# Substitutions in a minibinder against a Roadblock/LAMTOR2 domain-containing protein

The target was a Roadblock/LAMTOR2 domain-containing protein.

Target sequence: MLSIPTRKRTAPTQLLQLAKAEAHNILMNTRGVDFVMICSSDGFELGTVSHKNHHNTTKLAAVSSSILAMVTAFLKEIQLTGCNNITLDADNGKAILTAIPAVHYPMVMVTLSNKEVLLGQLLYSLKKASQTIAEADGE

Starting binder: DVMKEFKKLLKELKNAPDDEIIEIAKKARKLNEEAAKKIDDKEEKIEFILEFIIMLVKFLLNDIDDQ

Folding the sequences together gives this model.
């Protein structure tokens, strides 16, 4: 029986603390946001903050990271590089998948919001949070 | 049929216990990646990848609504 890695892909404690702090800031400072999750590009949940409980964050992390990866592959085929955001505008709210392009520890930020969120404000906040986290990994 | 296998993996994912979710999702991602590599025609490859993306997005949105 081959030795199987015993650890999920993770990030250094300080980077994770920064990512969780950025997620918390978005949740608390953006009206209409109900849920923000950080996950690894491999689909592992790394941290979650929310105003209400979501029972299956594991499934959300795995599917969201897979969508981002496949959209990135699609964009490459049409000669666009790097997917920064995917906004899914549903009848009852929005799901926003934001790439965190950290060189050593790429991550995904998953944000769930109601219909009334100011999308421009939210997207700007997510972009700034992503840049902050990615720059911290670049050191 | 790759599409039938992908749909089967999504059905498994819907009801999977937490400790199986990542492996099922990895299988689904790998299935798309490996099948897409075998498609030589650029337009056909794009349509193939988009079909998988659409199914995953529908899966995600339905899962969120079921919460």
């Amino acid at each position: 029986m081959l030795s199987i890695p015993t650890r999920k892909r993770t990030a250094p404690t300080q980077l994770l603390q920064l990512a969780k702090a950025e997620a918390h800031n978005i949740l608390m400072n953006t009206r209409g946001v109900d849920f923000v999750m950080i996950c690894s590009s491999d689909g592992f949940e790394l941290g979650t903050v929310s105003h209400k409980n979501h029972h299956n964050t594991t499934k959300l992390a795995a599917v969201s990271s897979s969508i981002l990866a496949m959209v990135t592959a699609f964009l490459k085929e049409i000669q666009l590089t790097g997917c920064n955001n995917i906004t899914l505008d549903a009848d009852n709210g929005k799901a926003i998948l934001t790439a965190i392009p950290a060189v050593h520890y790429p991550m995904v930020m998953v944000t769930l919001s109601n219909k009334e969120v100011l999308l421009g404000q939210l997207l700007y906040s997510l972009k700034k949070a992503s840049q902050t986290i990615a720059e911290a990994d670049g050191e | 049929d790759v599409m039938k296998e992908f749909k089967k993996l999504l059905k498994e994912l819907k009801n999977a216990p937490d400790d199986e979710i990542i492996e099922i999702a990895k299988k689904a991602r790998k299935l798309n990646e490996e099948a897409a590599k075998k498609i030589d025609d650029k337009e056909e490859k794009i349509e193939f990848i988009l079909e998988f993306i659409i199914m995953l997005v529908k899966f995600l949105l339905n899962d969120i609504d079921d919460q």

Every structure and every verdict on binding below came from a computed prediction, not a measurement.

## Helix 2 and its neighbours

The first design changed binder aspartate 18 to glutamate and alanine 25 to glycine, and it ranked worse than the start, which remained the working design. Both helix 2 positions only grazed the target, and binder Arg29 lost its packing against target Met70. Glycine may have loosened the helix, though its effect was not isolated.

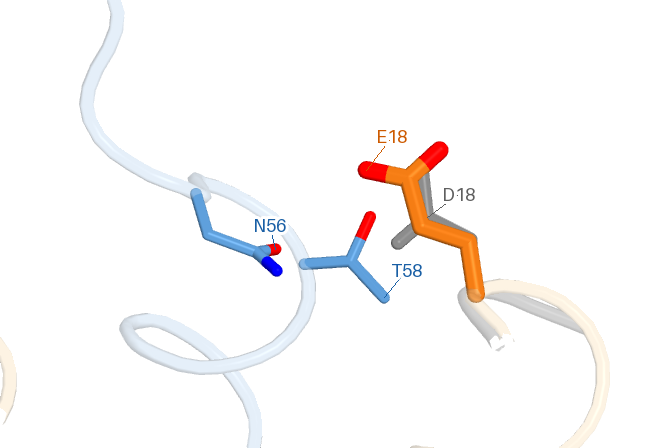
Binder aspartate 18 to glutamate, with the old side chain gray, the new one orange, and target Asn56 and Thr58 blue. Each close-up shows one of several predicted models, with close polar atoms joined by dashes; the discussion ignores those that don't recur across predictions.

With leucine 13 to glutamate and asparagine 32 to tryptophan, predicted binding was far weaker, and both were dropped. Trp32 kept the contact with target Met70 and added Ala73, while binder Arg29 lost target Ala69 and Met70. Position 13, in helix 1, hardly met the target, so a charge there may instead have disturbed the binder's own packing.

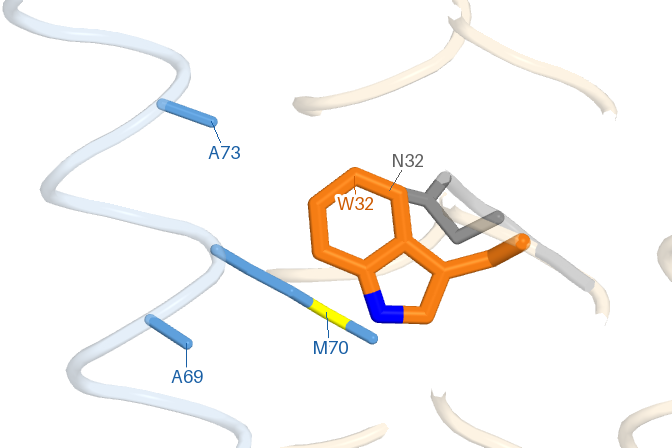
Binder asparagine 32 to tryptophan, beside target Ala69, Met70 and Ala73.

Isoleucine 22 to valine, asparagine 32 to phenylalanine and lysine 45 to arginine raised predicted affinity and gave a new working design. Val22 kept target Phe44 but lost Gly43, and Arg45 preserved the salt bridge from helix 3 to target Glu77. Phe32 covered target Met70 and Ala73, where asparagine had reached only Met70. A ring plausibly suited that nonpolar patch, but the three substitutions shared the credit.

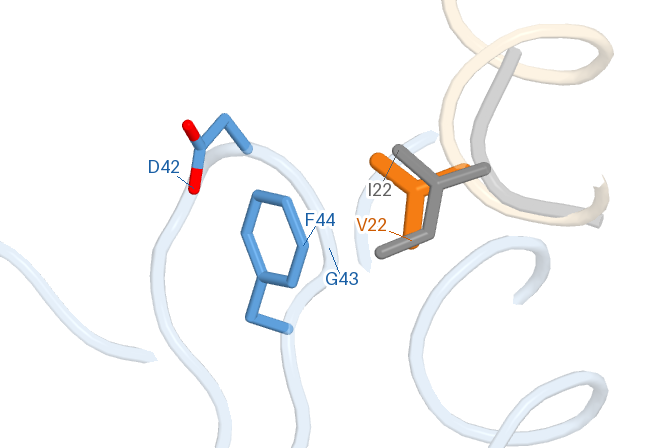
Binder isoleucine 22 to valine, beside target Asp42, Gly43 and Phe44.

## Helix 3 and the target's hydrophobic face

Changing leucine 56 to alanine and leucine 61 to phenylalanine produced a design that ranked far worse and was discarded. Leu56 had lain across target Val63, Ser66, Ile67 and Met70, whereas alanine reached only Ile67. Phe61 met target Leu88 just as leucine had. A gap in the middle of the interface was a likely cost.

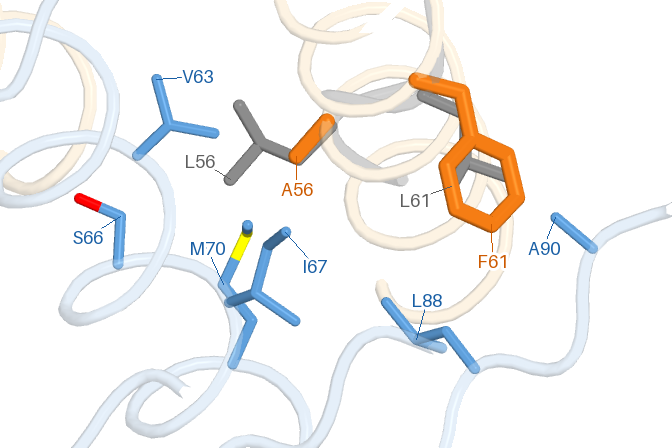
Binder leucine 56 to alanine and leucine 61 to phenylalanine, with target Val63, Ser66, Ile67, Met70 and Leu88.

Phenylalanine 32 to leucine, isoleucine 46 to proline and glutamine 67 to aspartate left predicted binding about the same, so the working design stood. Leu32 lost target Ala73, and the terminal Asp67 let go of target His55. Pro46 kept target Phe74 and Glu77 and added Ile78. Proline usually strains a helix, but no net penalty appeared in this combination.

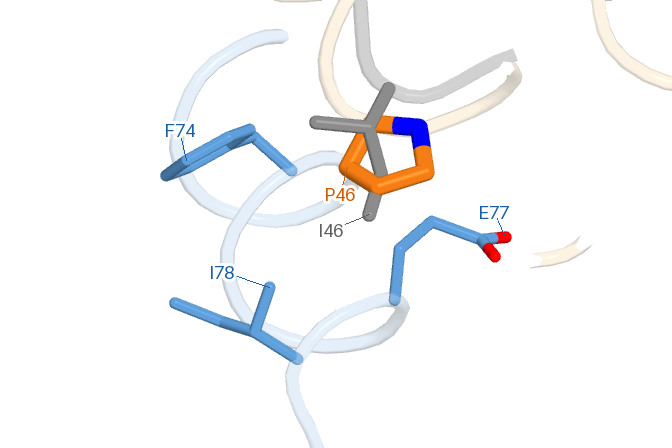
Binder isoleucine 46 to proline, near target Phe74, Glu77 and Ile78.

Predicted affinity fell when leucine 56 to alanine was paired with leucine 60 to phenylalanine, and neither was kept. Binder Phe60 retained target Leu60, Val63 and Ile67 and extended to Leu88, Ala95 and Leu97. Ala56 again touched only target Ile67. The ring's wider reach apparently could not make up for the packing lost one helical turn away.

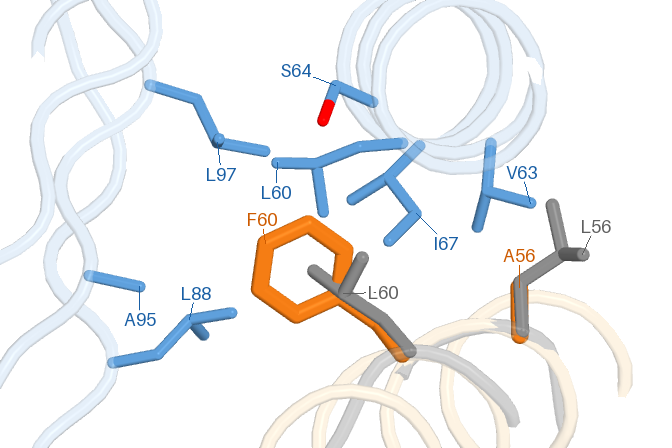
Binder leucine 60 to phenylalanine and leucine 56 to alanine, with target Leu60, Val63, Ile67, Leu88, Ala95 and Leu97.

## The rim around target His55 and Lys59

The design carrying isoleucine 21 to valine and isoleucine 64 to leucine ranked better and became the working design. Val21, in helix 2, held target Thr58 and Lys59 with a smaller side chain. Near the end of helix 3, Leu64 settled against target His55 and Leu112, which isoleucine had only brushed. Either fit could have helped, and the gain came despite binder Asp63 losing its salt bridge to target Lys59.

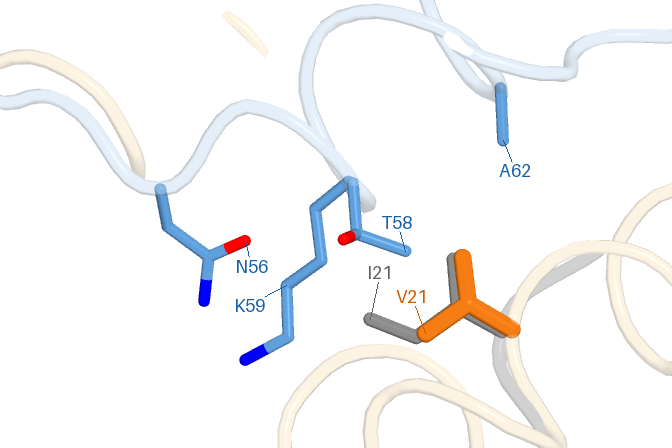
Binder isoleucine 21 to valine, near target Asn56, Thr58, Lys59 and Ala62.

Leucine 13 to aspartate with glutamine 67 to asparagine made predicted binding far weaker, and the pair was set aside. Asn67 hydrogen-bonded to target His55 in place of the Asn56 backbone. Asp13 scarcely touched the target, yet target Lys59 switched its hydrogen bonding from the backbone of binder Lys14 to that of Leu9 and Glu12. This second large loss with an acid at position 13 suggested that the leucine helped hold helix 1 in place.

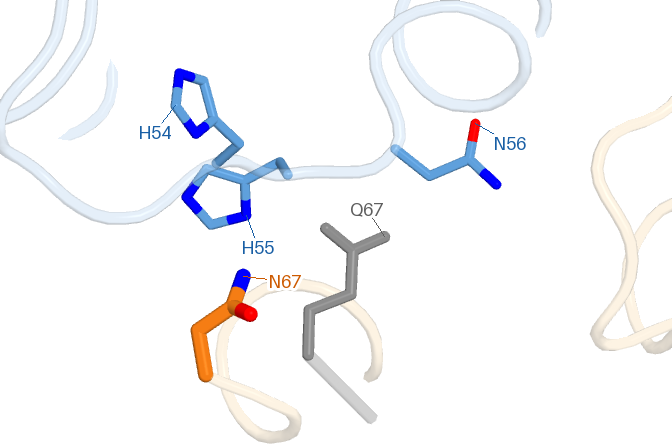
Binder glutamine 67 to asparagine, beside target His54, His55 and Asn56.

Returning valine 21 to isoleucine while changing phenylalanine 32 to methionine lowered predicted affinity, so Val21 and Phe32 stayed. Ile21 met the same target residues as valine, and Met32 lost target Ala73. Leucine at 32 had lost that contact too without a net penalty, so the contacts alone did not explain this result.

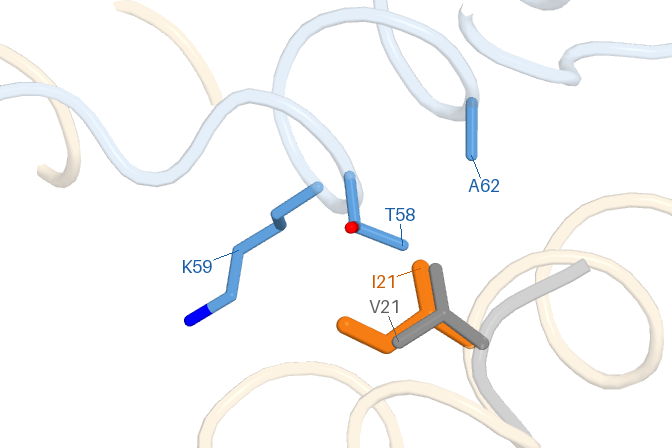
Binder valine 21 to isoleucine, near target Thr58, Lys59 and Ala62.

A design with lysine 26 to alanine and glutamine 67 to methionine ranked about level and was not adopted. Ala26 gave up a salt bridge from helix 2 to target Asp42. Met67 left target His55 and Asn56 for a more hydrophobic site made of Phe35, His54, Leu60 and Leu112. The effects may have cancelled, or both may have been small.

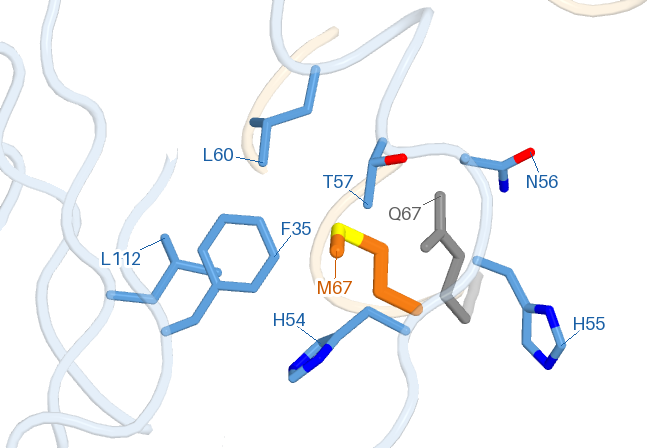
Binder glutamine 67 to methionine, among target Phe35, His54, His55, Asn56, Leu60 and Leu112.

## The centre around target Met70

Predicted binding weakened with leucine 56 to aspartate and leucine 64 to tyrosine, and the working design kept both leucines. Asp56 hydrogen-bonded to target Ser66 but placed a charge against the nonpolar Ile67 and Met70. One hydrogen bond probably did not repay the cost of stripping water from a carboxylate. Tyr64 also lost target His55, while keeping Leu112.

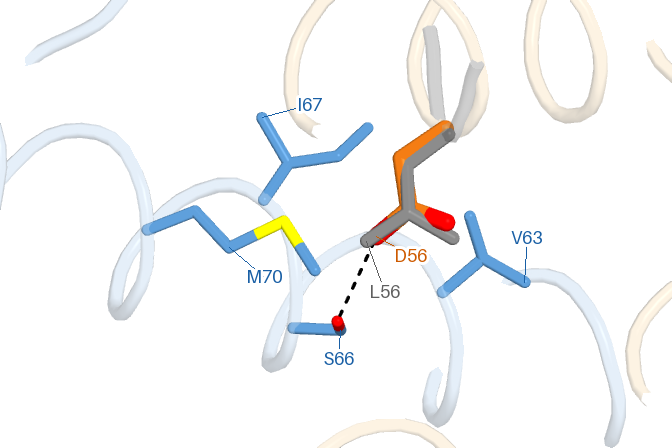
Binder leucine 56 to aspartate, with target Val63, Ser66, Ile67 and Met70.

Alanine 16 to glutamate and isoleucine 53 to methionine sent predicted affinity sharply down, and neither went forward. Glu16, in a loop, lost a faint contact with target Lys59. Met53 kept target Met70 and Val71 and even added Phe74, although binder Leu60 parted from target Leu60. These modest shifts did not account for so large a fall.

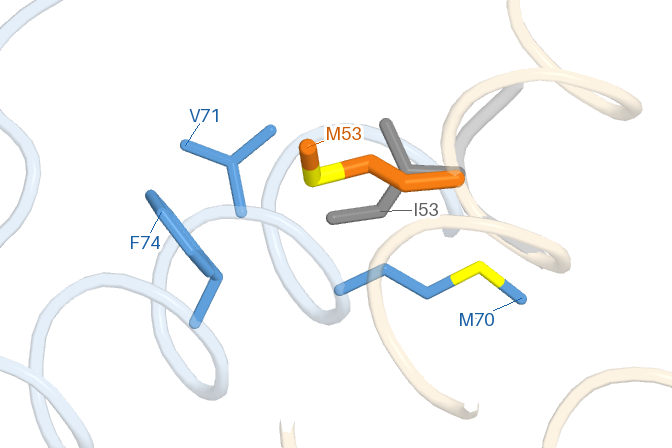
Binder isoleucine 53 to methionine, beside target Met70, Val71 and Phe74.

## The edge around target Leu60 and Leu112

Reverting valine 22 to isoleucine and leucine 64 to isoleucine made no clear difference to the ranking, and the working design was retained. Ile22 regained target Gly43, Ile64 traded target His55 and Leu112 for Leu60, and binder Lys26 lost its salt bridge. Both positions seemed tolerant, which hinted that Val21 had mattered more than Leu64 when those two arrived together.

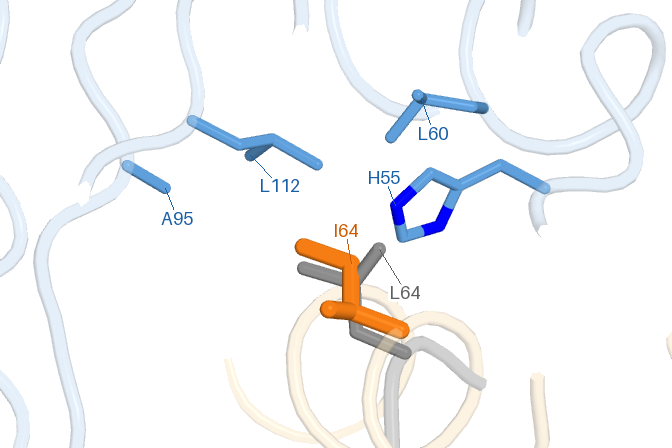
Binder leucine 64 to isoleucine, among target His55, Leu60, Ala95 and Leu112.

After alanine 28 to isoleucine and aspartate 63 to isoleucine, predicted binding was stronger, and both entered the working design. Asp63 had by then only skimmed target Lys59, whereas Ile63 rested against both Lys59 and Leu60. Lysine has a long hydrocarbon stem, so a nonpolar neighbour can suit it. Ile28 just reached target Met70 from helix 2 and may have firmed up the binder itself, but the two effects were not separated.

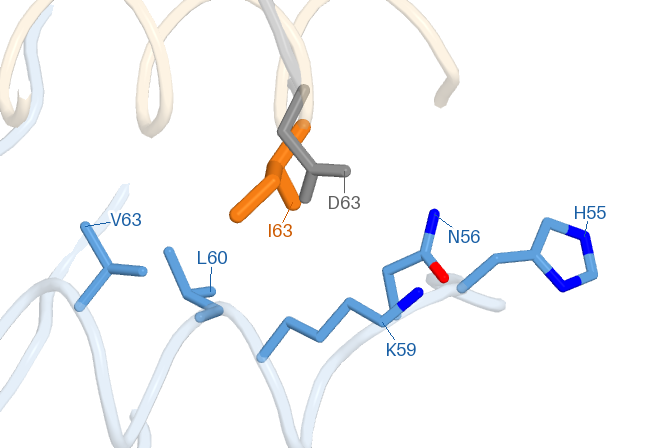
Binder aspartate 63 to isoleucine, near target His55, Asn56, Lys59, Leu60 and Val63.

Predicted affinity held roughly steady with lysine 14 to arginine and glutamine 67 to phenylalanine, which were not carried forward. Arg14 kept the hydrogen bond to target Lys59, unsurprisingly for a bond made by the binder's backbone. Phe67 exchanged a hydrogen bond to the target's His55 backbone for the site methionine had occupied, again without net benefit.

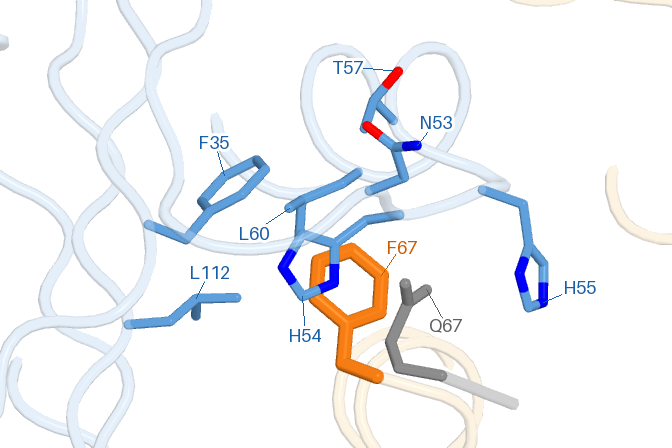
Binder glutamine 67 to phenylalanine, among target Phe35, His54, His55, Leu60 and Leu112.

Lysine 14 to arginine with leucine 64 to asparagine ranked about the same, leaving the working design in place. The backbone bond at position 14 persisted, while Asn64 lost the packing against target Leu60 and Leu112. Those contacts apparently contributed little.

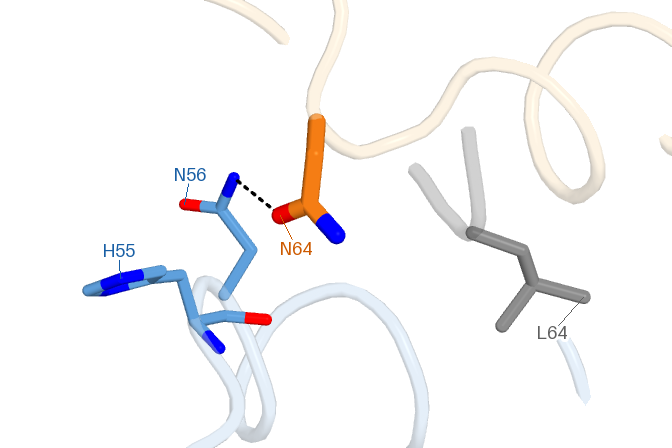
Binder leucine 64 to asparagine, with the old binder laid onto the new pose, near target His55 and Asn56.

## The whole interface

The best design combined Val21, Val22, Ile28, Phe32, Arg45, Ile63 and Leu64. It ranked far better than the start, and its interface was predicted with confidence.

Final binder: DVMKEFKKLLKELKNAPDDEVVEIAKKIRKLFEEAAKKIDDKEERIEFILEFIIMLVKFLLNILDDQ

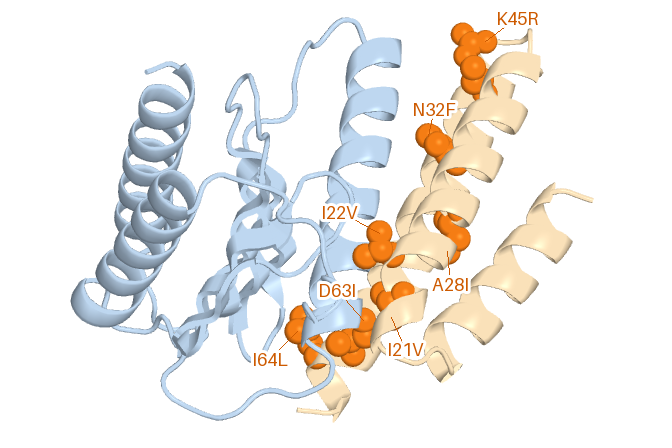
The final complex, with the target pale blue, the binder pale orange and the side chains that differ from the start as orange spheres.

The predictions favored a continuous hydrophobic stripe along binder helix 3, laid against target Val63, Ile67, Met70, Val71 and Phe74. It ran through binder Ile46, Ile49, Leu50, Phe52, Ile53, Leu56, Val57, Phe59 and Leu60. Leu56 had the best support, since every design that replaced it ranked worse. Around the stripe, the favored combinations had a small branched side chain at 21, phenylalanine at 32 and isoleucines at 28 and 63, although no substitution was tested alone.

Polar contacts bordered this core. Binder position 45 offered a positive charge to target Glu77, and binder Arg29, never varied, hydrogen-bonded to target Ser41, Ser65 and Ser66. Binder positions 64 and 67 accepted both polar and nonpolar side chains, and extra packing at 67 brought no evident gain.

The predictions argued against a small or acidic residue at binder position 56, and against an acid in place of Leu13, even though that leucine hardly met the target. Glycine at 25, glutamate at 16 and methionine at 53 each warranted caution on the evidence of a single paired design. Overall, they favored keeping the binder's central leucines and isoleucines intact while extending nonpolar contact toward target Ala73 on one side and Lys59 and Leu60 on the other.